# Designing a nanobody against an Hpt domain

The surface this nanobody covers is mostly helical, with a short stretch of loop at one edge. It presents hydrophobic side chains, several arginines and a run of small residues, and belongs to an Hpt domain-containing protein from *Pseudaminobacter arsenicus*.

Target sequence: MAASWQHDRKFKISSDPFSPLRLRFLTRCRDHLATLKAVKHSGGALAATDDALVRTVHSLSGAGGTFGFHELSERAYRLETLLLAETKADPVELGAALDALIQQIEIVLE

Starting nanobody: QVQLVETGGGLVQPGGSLRLSCTASGFTRGILMATWYRQAPGKQRELVAVIDGYDDSTNYTDSVRGRFTISRDNTKNMVYLQMNSLKPEDTAVYYCNVGGARSWGQGTQVTVSS

Modelled complex:
């Protein structure tokens, strides 16, 4: 009786299309974290022209929101905005935004 | 400010095909994450397809898997949804979203009816 009910519910639950991509995203976040920490060690200002950095941050902003990591998405969006601004961002502000994103990725990965 | 415009909808018979396009204007970077959603009358907006441009991985809701294909063209800031073997239950307004967009477009109506 109980096993039959759980079997039916597991079949319906397995149809969630986000679950596999969310897991891949979380696995990828470990690589993103390492990349962002390397940027932090190299002084941040050089990274403002790095297409790979901007692509990483852009992906975190979109994927974070898509998978329900709203604070992660907001911090990624903030850093992306600073990197894409026509006026060169204040290095202190850029560094603070990078730190905030790193901190949030660490929280998501706990 | 990123603006989204969906096109390509229309009236089609069951079994037919349509190709939806999504143009992201005001966007200066490539599209790295894109989704298609749909909303049928009286229902909540639901996810249809997602592509992660980081590694081009995709997924779909079960009701469209094998029939719909999401793709993107970063050189044109375009996202596509190829819809084959359309069914009446696919009738909805279809919306795209891309990373960085903070609002929805107007959507494009897809109607599958005999």
């Amino acid at each position: 009786m109980a096993a039959s009910w759980q079997h039916d519910r597991k079949f319906k639950i397995s149809s969630d299309p986000f679950s596999p991509l969310r897991l891949r995203f979380l696995t990828r976040c470990r690589d993103h974290l390492a990349t962002l920490k390397a940027v932090k060690h190299s002084g941040g200002a050089l990274a403002a022209t790095d297409d790979a950095l901007v692509r990483t941050v852009h992906s975190l902003s979109g994927a974070g929101g898509t998978f329900g990591f709203h604070e992660l998405s907001e911090r990624a969006y903030r850093l992306e905005t600073l990197l894409l601004a026509e006026t060169k961002a204040d290095p202190v502000e850029l560094g603070a935004a990078l730190d905030a994103l790193i901190q949030q990725i660490e929280i998501v990965l706990e | 400010q990123v603006q989204l415009v969906e096109t390509g909808g229309g009236l089609v018979q069951p079994g037919g095909s349509l190709r939806l396009s999504c143009t992201a204007s005001g966007f200066t970077r490539g599209i790295l994450m894109a989704t298609w959603y749909r909303q049928a009358p009286g229902k909540q907006r639901e996810l249809v397809a997602v592509i992660d441009g980081y590694d081009d991985s995709t997924n779909y809701t079960d009701s469209v898997r094998g029939r719909f294909t999401i793709s993107r063209d970063n050189t044109k800031n375009m996202v596509y949804l190829q819809m084959n073997s359309l069914k009446p239950e696919d009738t909805a307004v279809y919306y795209c979203n891309v990373g960085g967009a903070r609002s929805w477009g107007q959507g494009t109506q897809v109607t599958v009816s005999s």

All structures and outcomes here are computed predictions, not laboratory measurements. Numbering is sequential along each chain and follows no antibody scheme. Each step makes one substitution in the parent, the best design so far.

## Step 1: Val50→Thr

The binder's Val50, in CDR2, rests against the target's Leu21. Is threonine predicted to improve binding, or is it a liability?

It is a liability, and the variant has no reliable pose. Threonine resembles valine in shape, so the likely problem is a hydroxyl at a hydrophobic contact. Valine stays.

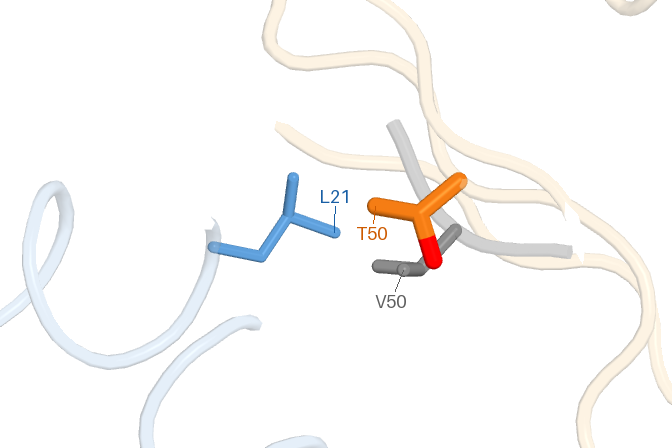
Val50→Thr beside the target's Leu21, with the old side chain gray, the new one orange and target residues blue, as in all close-ups. Throughout, dashed lines are the polar contacts of just the one model drawn; the text follows the consensus of the predictions, so the two can differ.

## Step 2: Thr28→Lys

Thr28, in the binder's CDR1, grazes the target's Leu84. Would lysine make a stronger or weaker candidate?

Neither; the two are predicted to be equivalent. Lysine finds no lasting partner, suggesting that this position contributes little. The parent is kept.

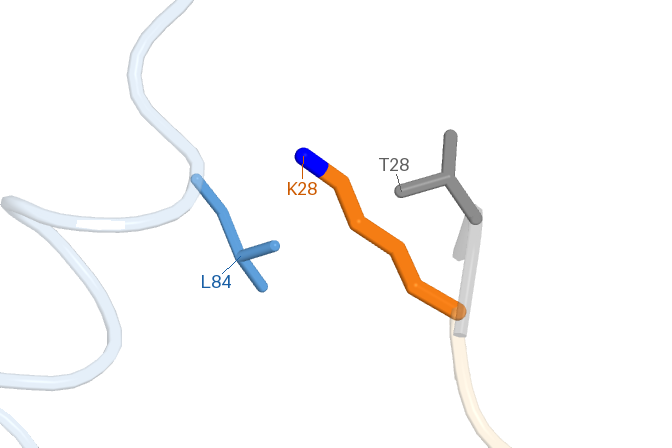
Thr28→Lys near the target's Leu84.

## Step 3: Asn59→Gly

Asn59, in CDR2, lies against the target's Pro17 and Leu21 and hydrogen-bonds to the Pro17 backbone. What does glycine do to predicted affinity?

It raises it, making this variant the parent. Gly59 only brushes the target's Phe18 and Leu21, but the binder's Thr61 now meets Phe18, and its Arg102 hydrogen-bonds to the target's Ser61. Removing the side chain may let the surfaces settle together.

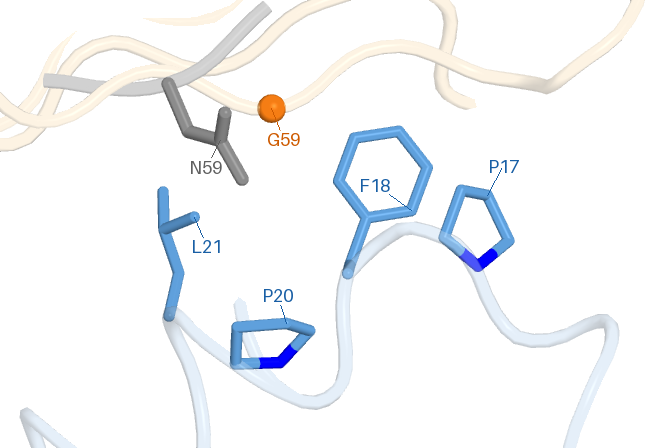
Asn59→Gly with the target's Pro17, Phe18, Pro20 and Leu21.

## Step 4: Arg102→His

Arg102, in CDR3, hydrogen-bonds to the target's Ser61 and leans on Tyr77. Should the histidine variant bind worse than the parent?

No, it should bind about as well. Histidine loses the hydrogen bond but keeps the Tyr77 contact, which may be enough. Arginine is retained.

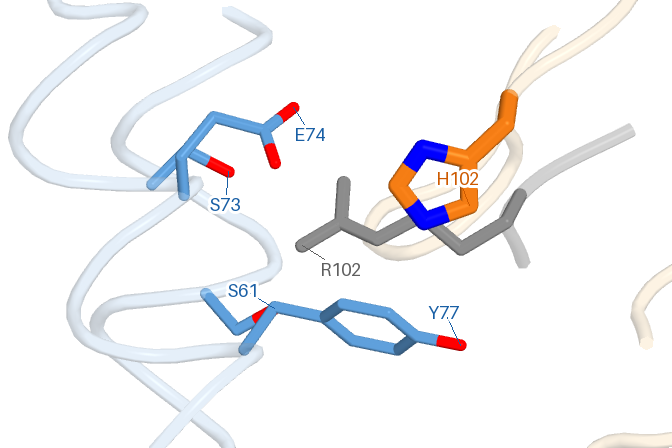
Arg102→His with the target's Ser61, Ser73, Glu74 and Tyr77.

## Step 5: Asp55→Asn

Asp55, in CDR2, forms a salt bridge with the target's Arg24. True or false: with asparagine, predicted binding falls below the parent's?

False; it is about level. Asn55 makes only slight contact with Arg24, so the charge appears dispensable when a similar polar side chain remains. The parent is unchanged.

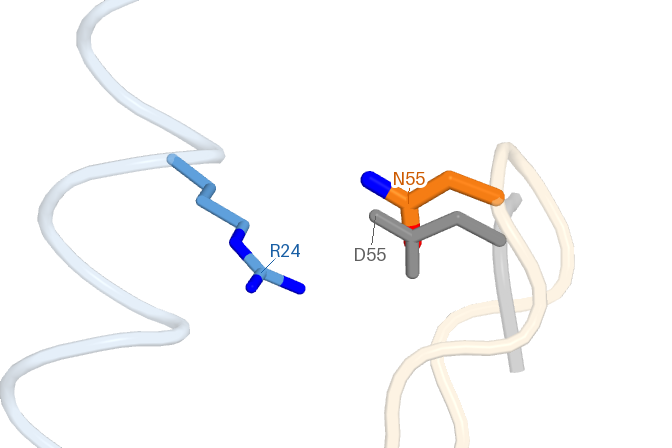
Asp55→Asn beside the target's Arg24.

## Step 6: Asp52→Asn

Asp52, also in CDR2, forms a salt bridge with the target's Arg28. Is the prediction for asparagine better, worse or a tie?

Much worse, with no dependable pose. Because asparagine preserves size while removing charge, this salt bridge seems far more important than the one at position 55. Aspartate stays.

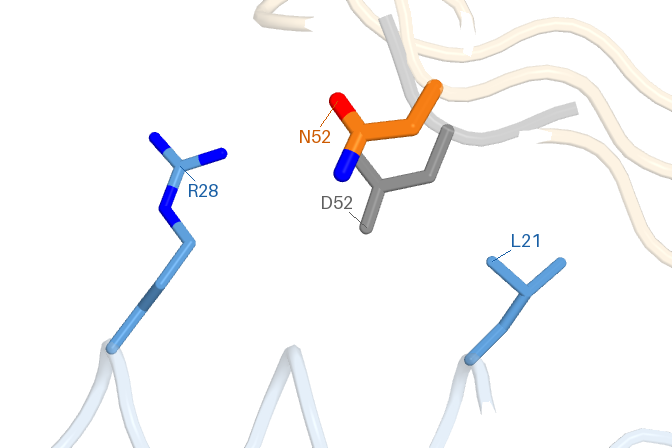
Asp52→Asn with the target's Leu21 and Arg28.

## Step 7: Val50→Tyr

In the current parent, Val50 nestles against the target's Phe18, Leu21 and Thr66. Is tyrosine expected to help binding or hinder it?

It is a severe liability, and the complex cannot be modelled with confidence. The ring is probably too large. Taken with threonine, this suggests a site for something compact and nonpolar, and valine remains.

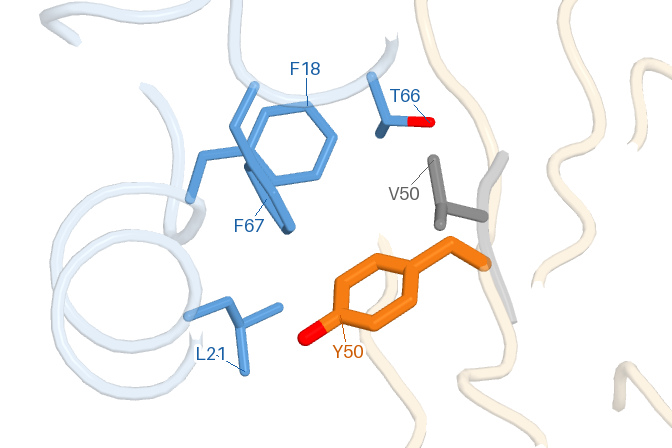
Val50→Tyr among the target's Phe18, Leu21, Thr66 and Phe67.

## Step 8: Gly59→Thr

Gly59 lightly touches the target's Phe18 and Leu21. Would threonine make a stronger or weaker candidate?

Weaker, by prediction, and its placement on the target is uncertain. Both asparagine and threonine trail glycine, so space or backbone flexibility may matter here. Glycine is kept.

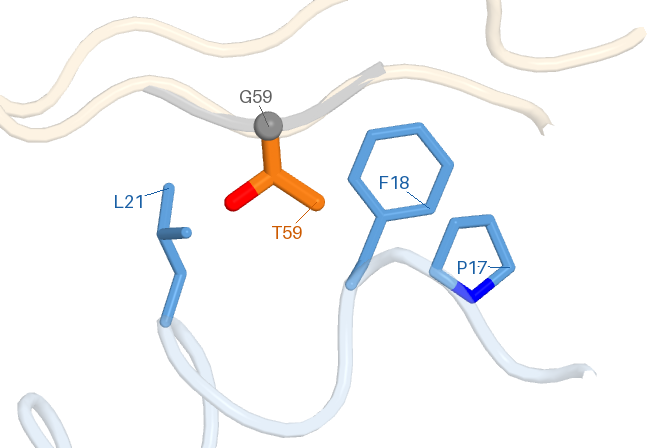
Gly59→Thr, laid onto the parent's pose, with the target's Pro17, Phe18 and Leu21.

## Step 9: Arg29→Glu

Arg29, in CDR1, lies against the target's His58. What does reversing its charge do to computed affinity?

It leaves it about the same. Glu29 just reaches the target's Arg55, and tolerance of either charge suggests a peripheral role. The parent carries on.

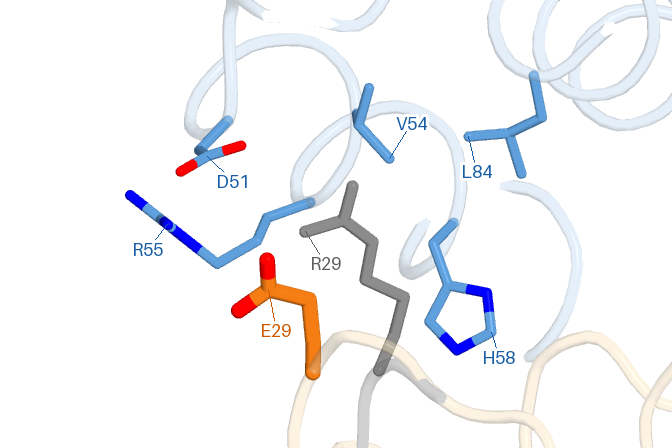
Arg29→Glu with the target's Asp51, Val54, Arg55, His58 and Leu84.

## Step 10: Tyr54→Phe

Tyr54, in CDR2, rests on the target's Arg28. Should the phenylalanine variant bind worse?

No, it is expected to match the parent, which is retained. Phe54 keeps the Arg28 contact, so the hydroxyl seems unnecessary. Elsewhere, the binder's Gly30 backbone gains a hydrogen bond to the target's His58 and its Met33 meets Gly62, while its Arg102 loses the bond to Ser61.

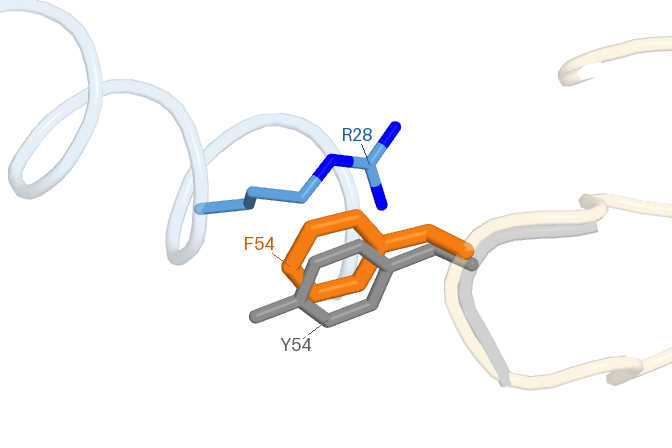
Tyr54→Phe against the target's Arg28.

## Step 11: Thr35→Tyr

Thr35, in CDR1, skims the target's Thr66. True or false: with tyrosine, the binder is predicted to bind less well?

True, so threonine stays. Tyr35 presses on Thr66 and hydrogen-bonds to it and to the target's Gly62 backbone. The binder's Ser57 also gains a bond to Arg24, while its Arg102 loses the one to Ser61. These mostly added contacts do not explain the decline, though the bulky ring may strain the fit.

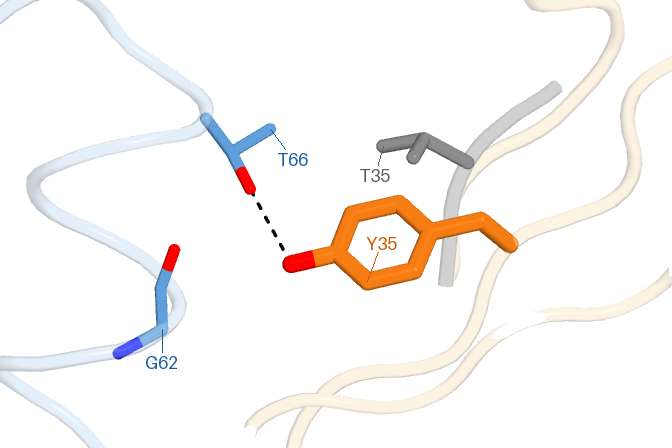
Thr35→Tyr with the target's Gly62 and Thr66.

## Step 12: Thr58→Phe

Thr58, in CDR2, makes marginal contact with the target's Leu21. Does phenylalanine come out better, worse or tied?

Better in the prediction, and it is carried forward. Phe58 still only grazes Leu21, while the binder's Met33 gains contact with the target's Gly62. The benefit may be indirect, through the way the loop sits.

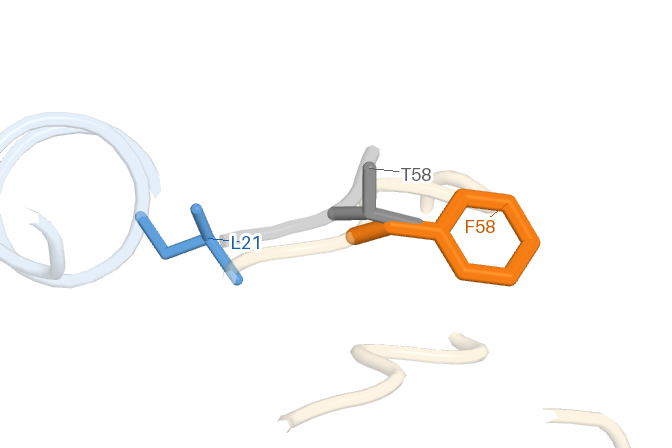
Thr58→Phe near the target's Leu21.

## Step 13: Asp55→Leu

Asp55 lies against the target's Arg24 and pairs with its charge. Is leucine a predicted improvement or a liability?

A large liability, so aspartate remains. Leu55 still touches Arg24, and the binder's Ser57 gains a hydrogen bond to that arginine. However, the binder's Leu32 loses the target's His58 and Ser59, and its Met33 loses Gly62. Since asparagine is tolerated, hydrophobic bulk is a likelier cause than lost charge alone.

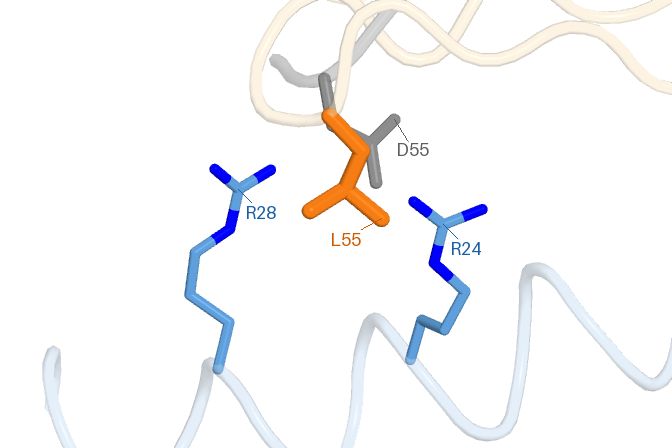
Asp55→Leu with the target's Arg24 and Arg28.

## Step 14: Phe58→Ile

Phe58 sits at the edge of the target's Leu21. Would isoleucine make a stronger or weaker candidate?

Stronger, according to the prediction, and it becomes the parent. Ile58 hardly touches Leu21 either, but its neighbor Ser57 now settles against that residue. Both hydrophobic replacements outdo threonine, perhaps by shaping CDR2; their own contacts do not account for it.

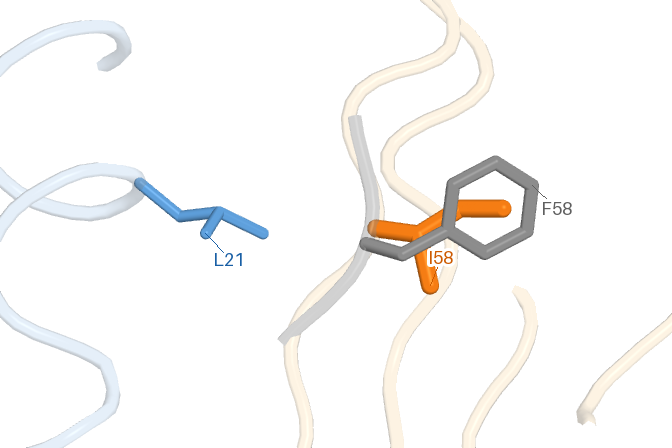
Phe58→Ile near the target's Leu21.

## Step 15: Gly53→Ala

Gly53, in CDR2, brushes the target's Arg55. What does alanine do to predicted affinity?

It reduces it, and glycine is kept. Ala53 has no stable target contact. The binder's Arg29 gains contact with the target's His58, but hydrogen bonds are lost from its Gly30 backbone to His58 and from its Arg102 to the Ser73 backbone. The loop may need a conformation that glycine adopts more easily.

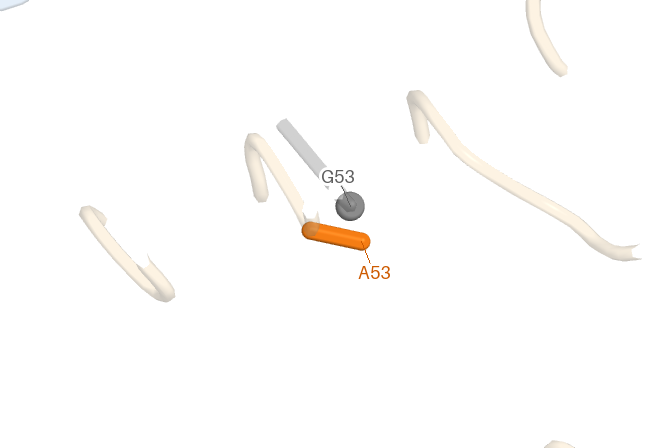
Gly53→Ala, with no target residue close enough to be drawn.

## Step 16: Tyr54→Arg

Tyr54 now lies against the target's Arg28 and His32. Should the arginine variant bind worse than the parent?

Yes, it is predicted to be far worse and is dropped. Arg54 hydrogen-bonds to the target's Ser59 but brings positive charge close to Arg28, probably causing repulsion that neither aromatic residue faces. The hydrogen bond to the target's His58 shifts from the binder's Gly30 backbone to its Gly99 backbone, and its Met33 loses Gly62.

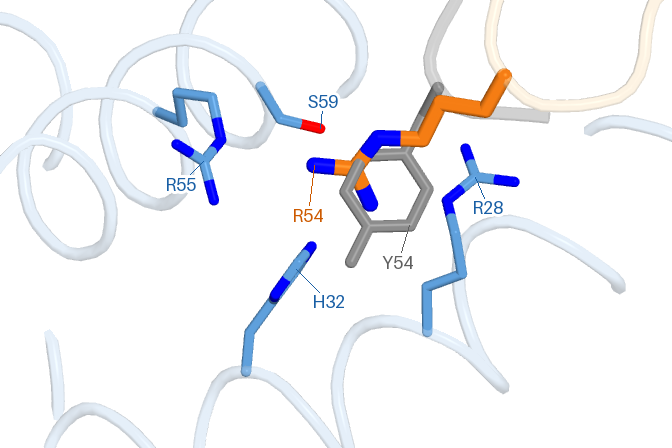
Tyr54→Arg with the target's Arg28, His32, Arg55 and Ser59.

## What this target wants from a binder

The best design comes from step 14 and carries Thr58→Ile/Asn59→Gly. It is predicted to bind far better than the start, with a confidently modelled interface.

Final nanobody: QVQLVETGGGLVQPGGSLRLSCTASGFTRGILMATWYRQAPGKQRELVAVIDGYDDSIGYTDSVRGRFTISRDNTKNMVYLQMNSLKPEDTAVYYCNVGGARSWGQGTQVTVSS

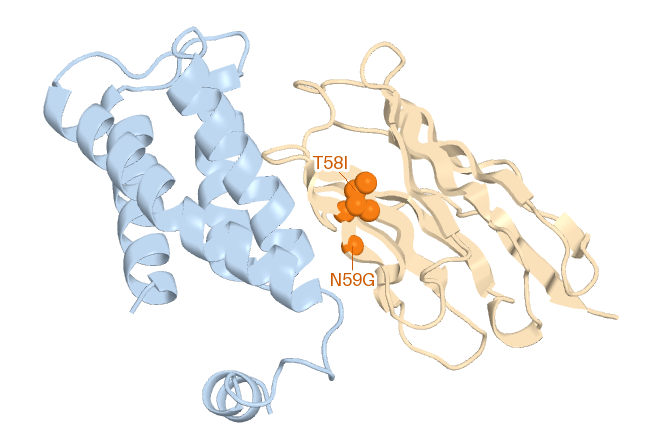
The final complex, with the target pale blue, the binder pale orange and side chains that differ from the start as orange spheres.

Around the target's Arg28, the predictions favor a negative charge at binder position 52 and an aromatic ring at 54. Position 55, facing Arg24, accepts aspartate or asparagine.

Around the target's Phe18 and Leu21, they favor compact, nonpolar valine at binder position 50, glycine at 59 and a hydrophobic residue at 58, with isoleucine the best tried.

The binder's Leu32 covers the target's His58 and Ser59, and its Met33 covers Gly62, Ala63, Thr66 and Phe67, though neither is tested by substitution. Arginine or histidine at binder position 102 can rest on Tyr77, while positions 28 and 29 appear permissive.

The predictions argue against neutralizing Asp52, positive charge at 54, leucine at 55, tyrosine at 35 or 50, threonine at 50, and adding side chains at 53 or 59.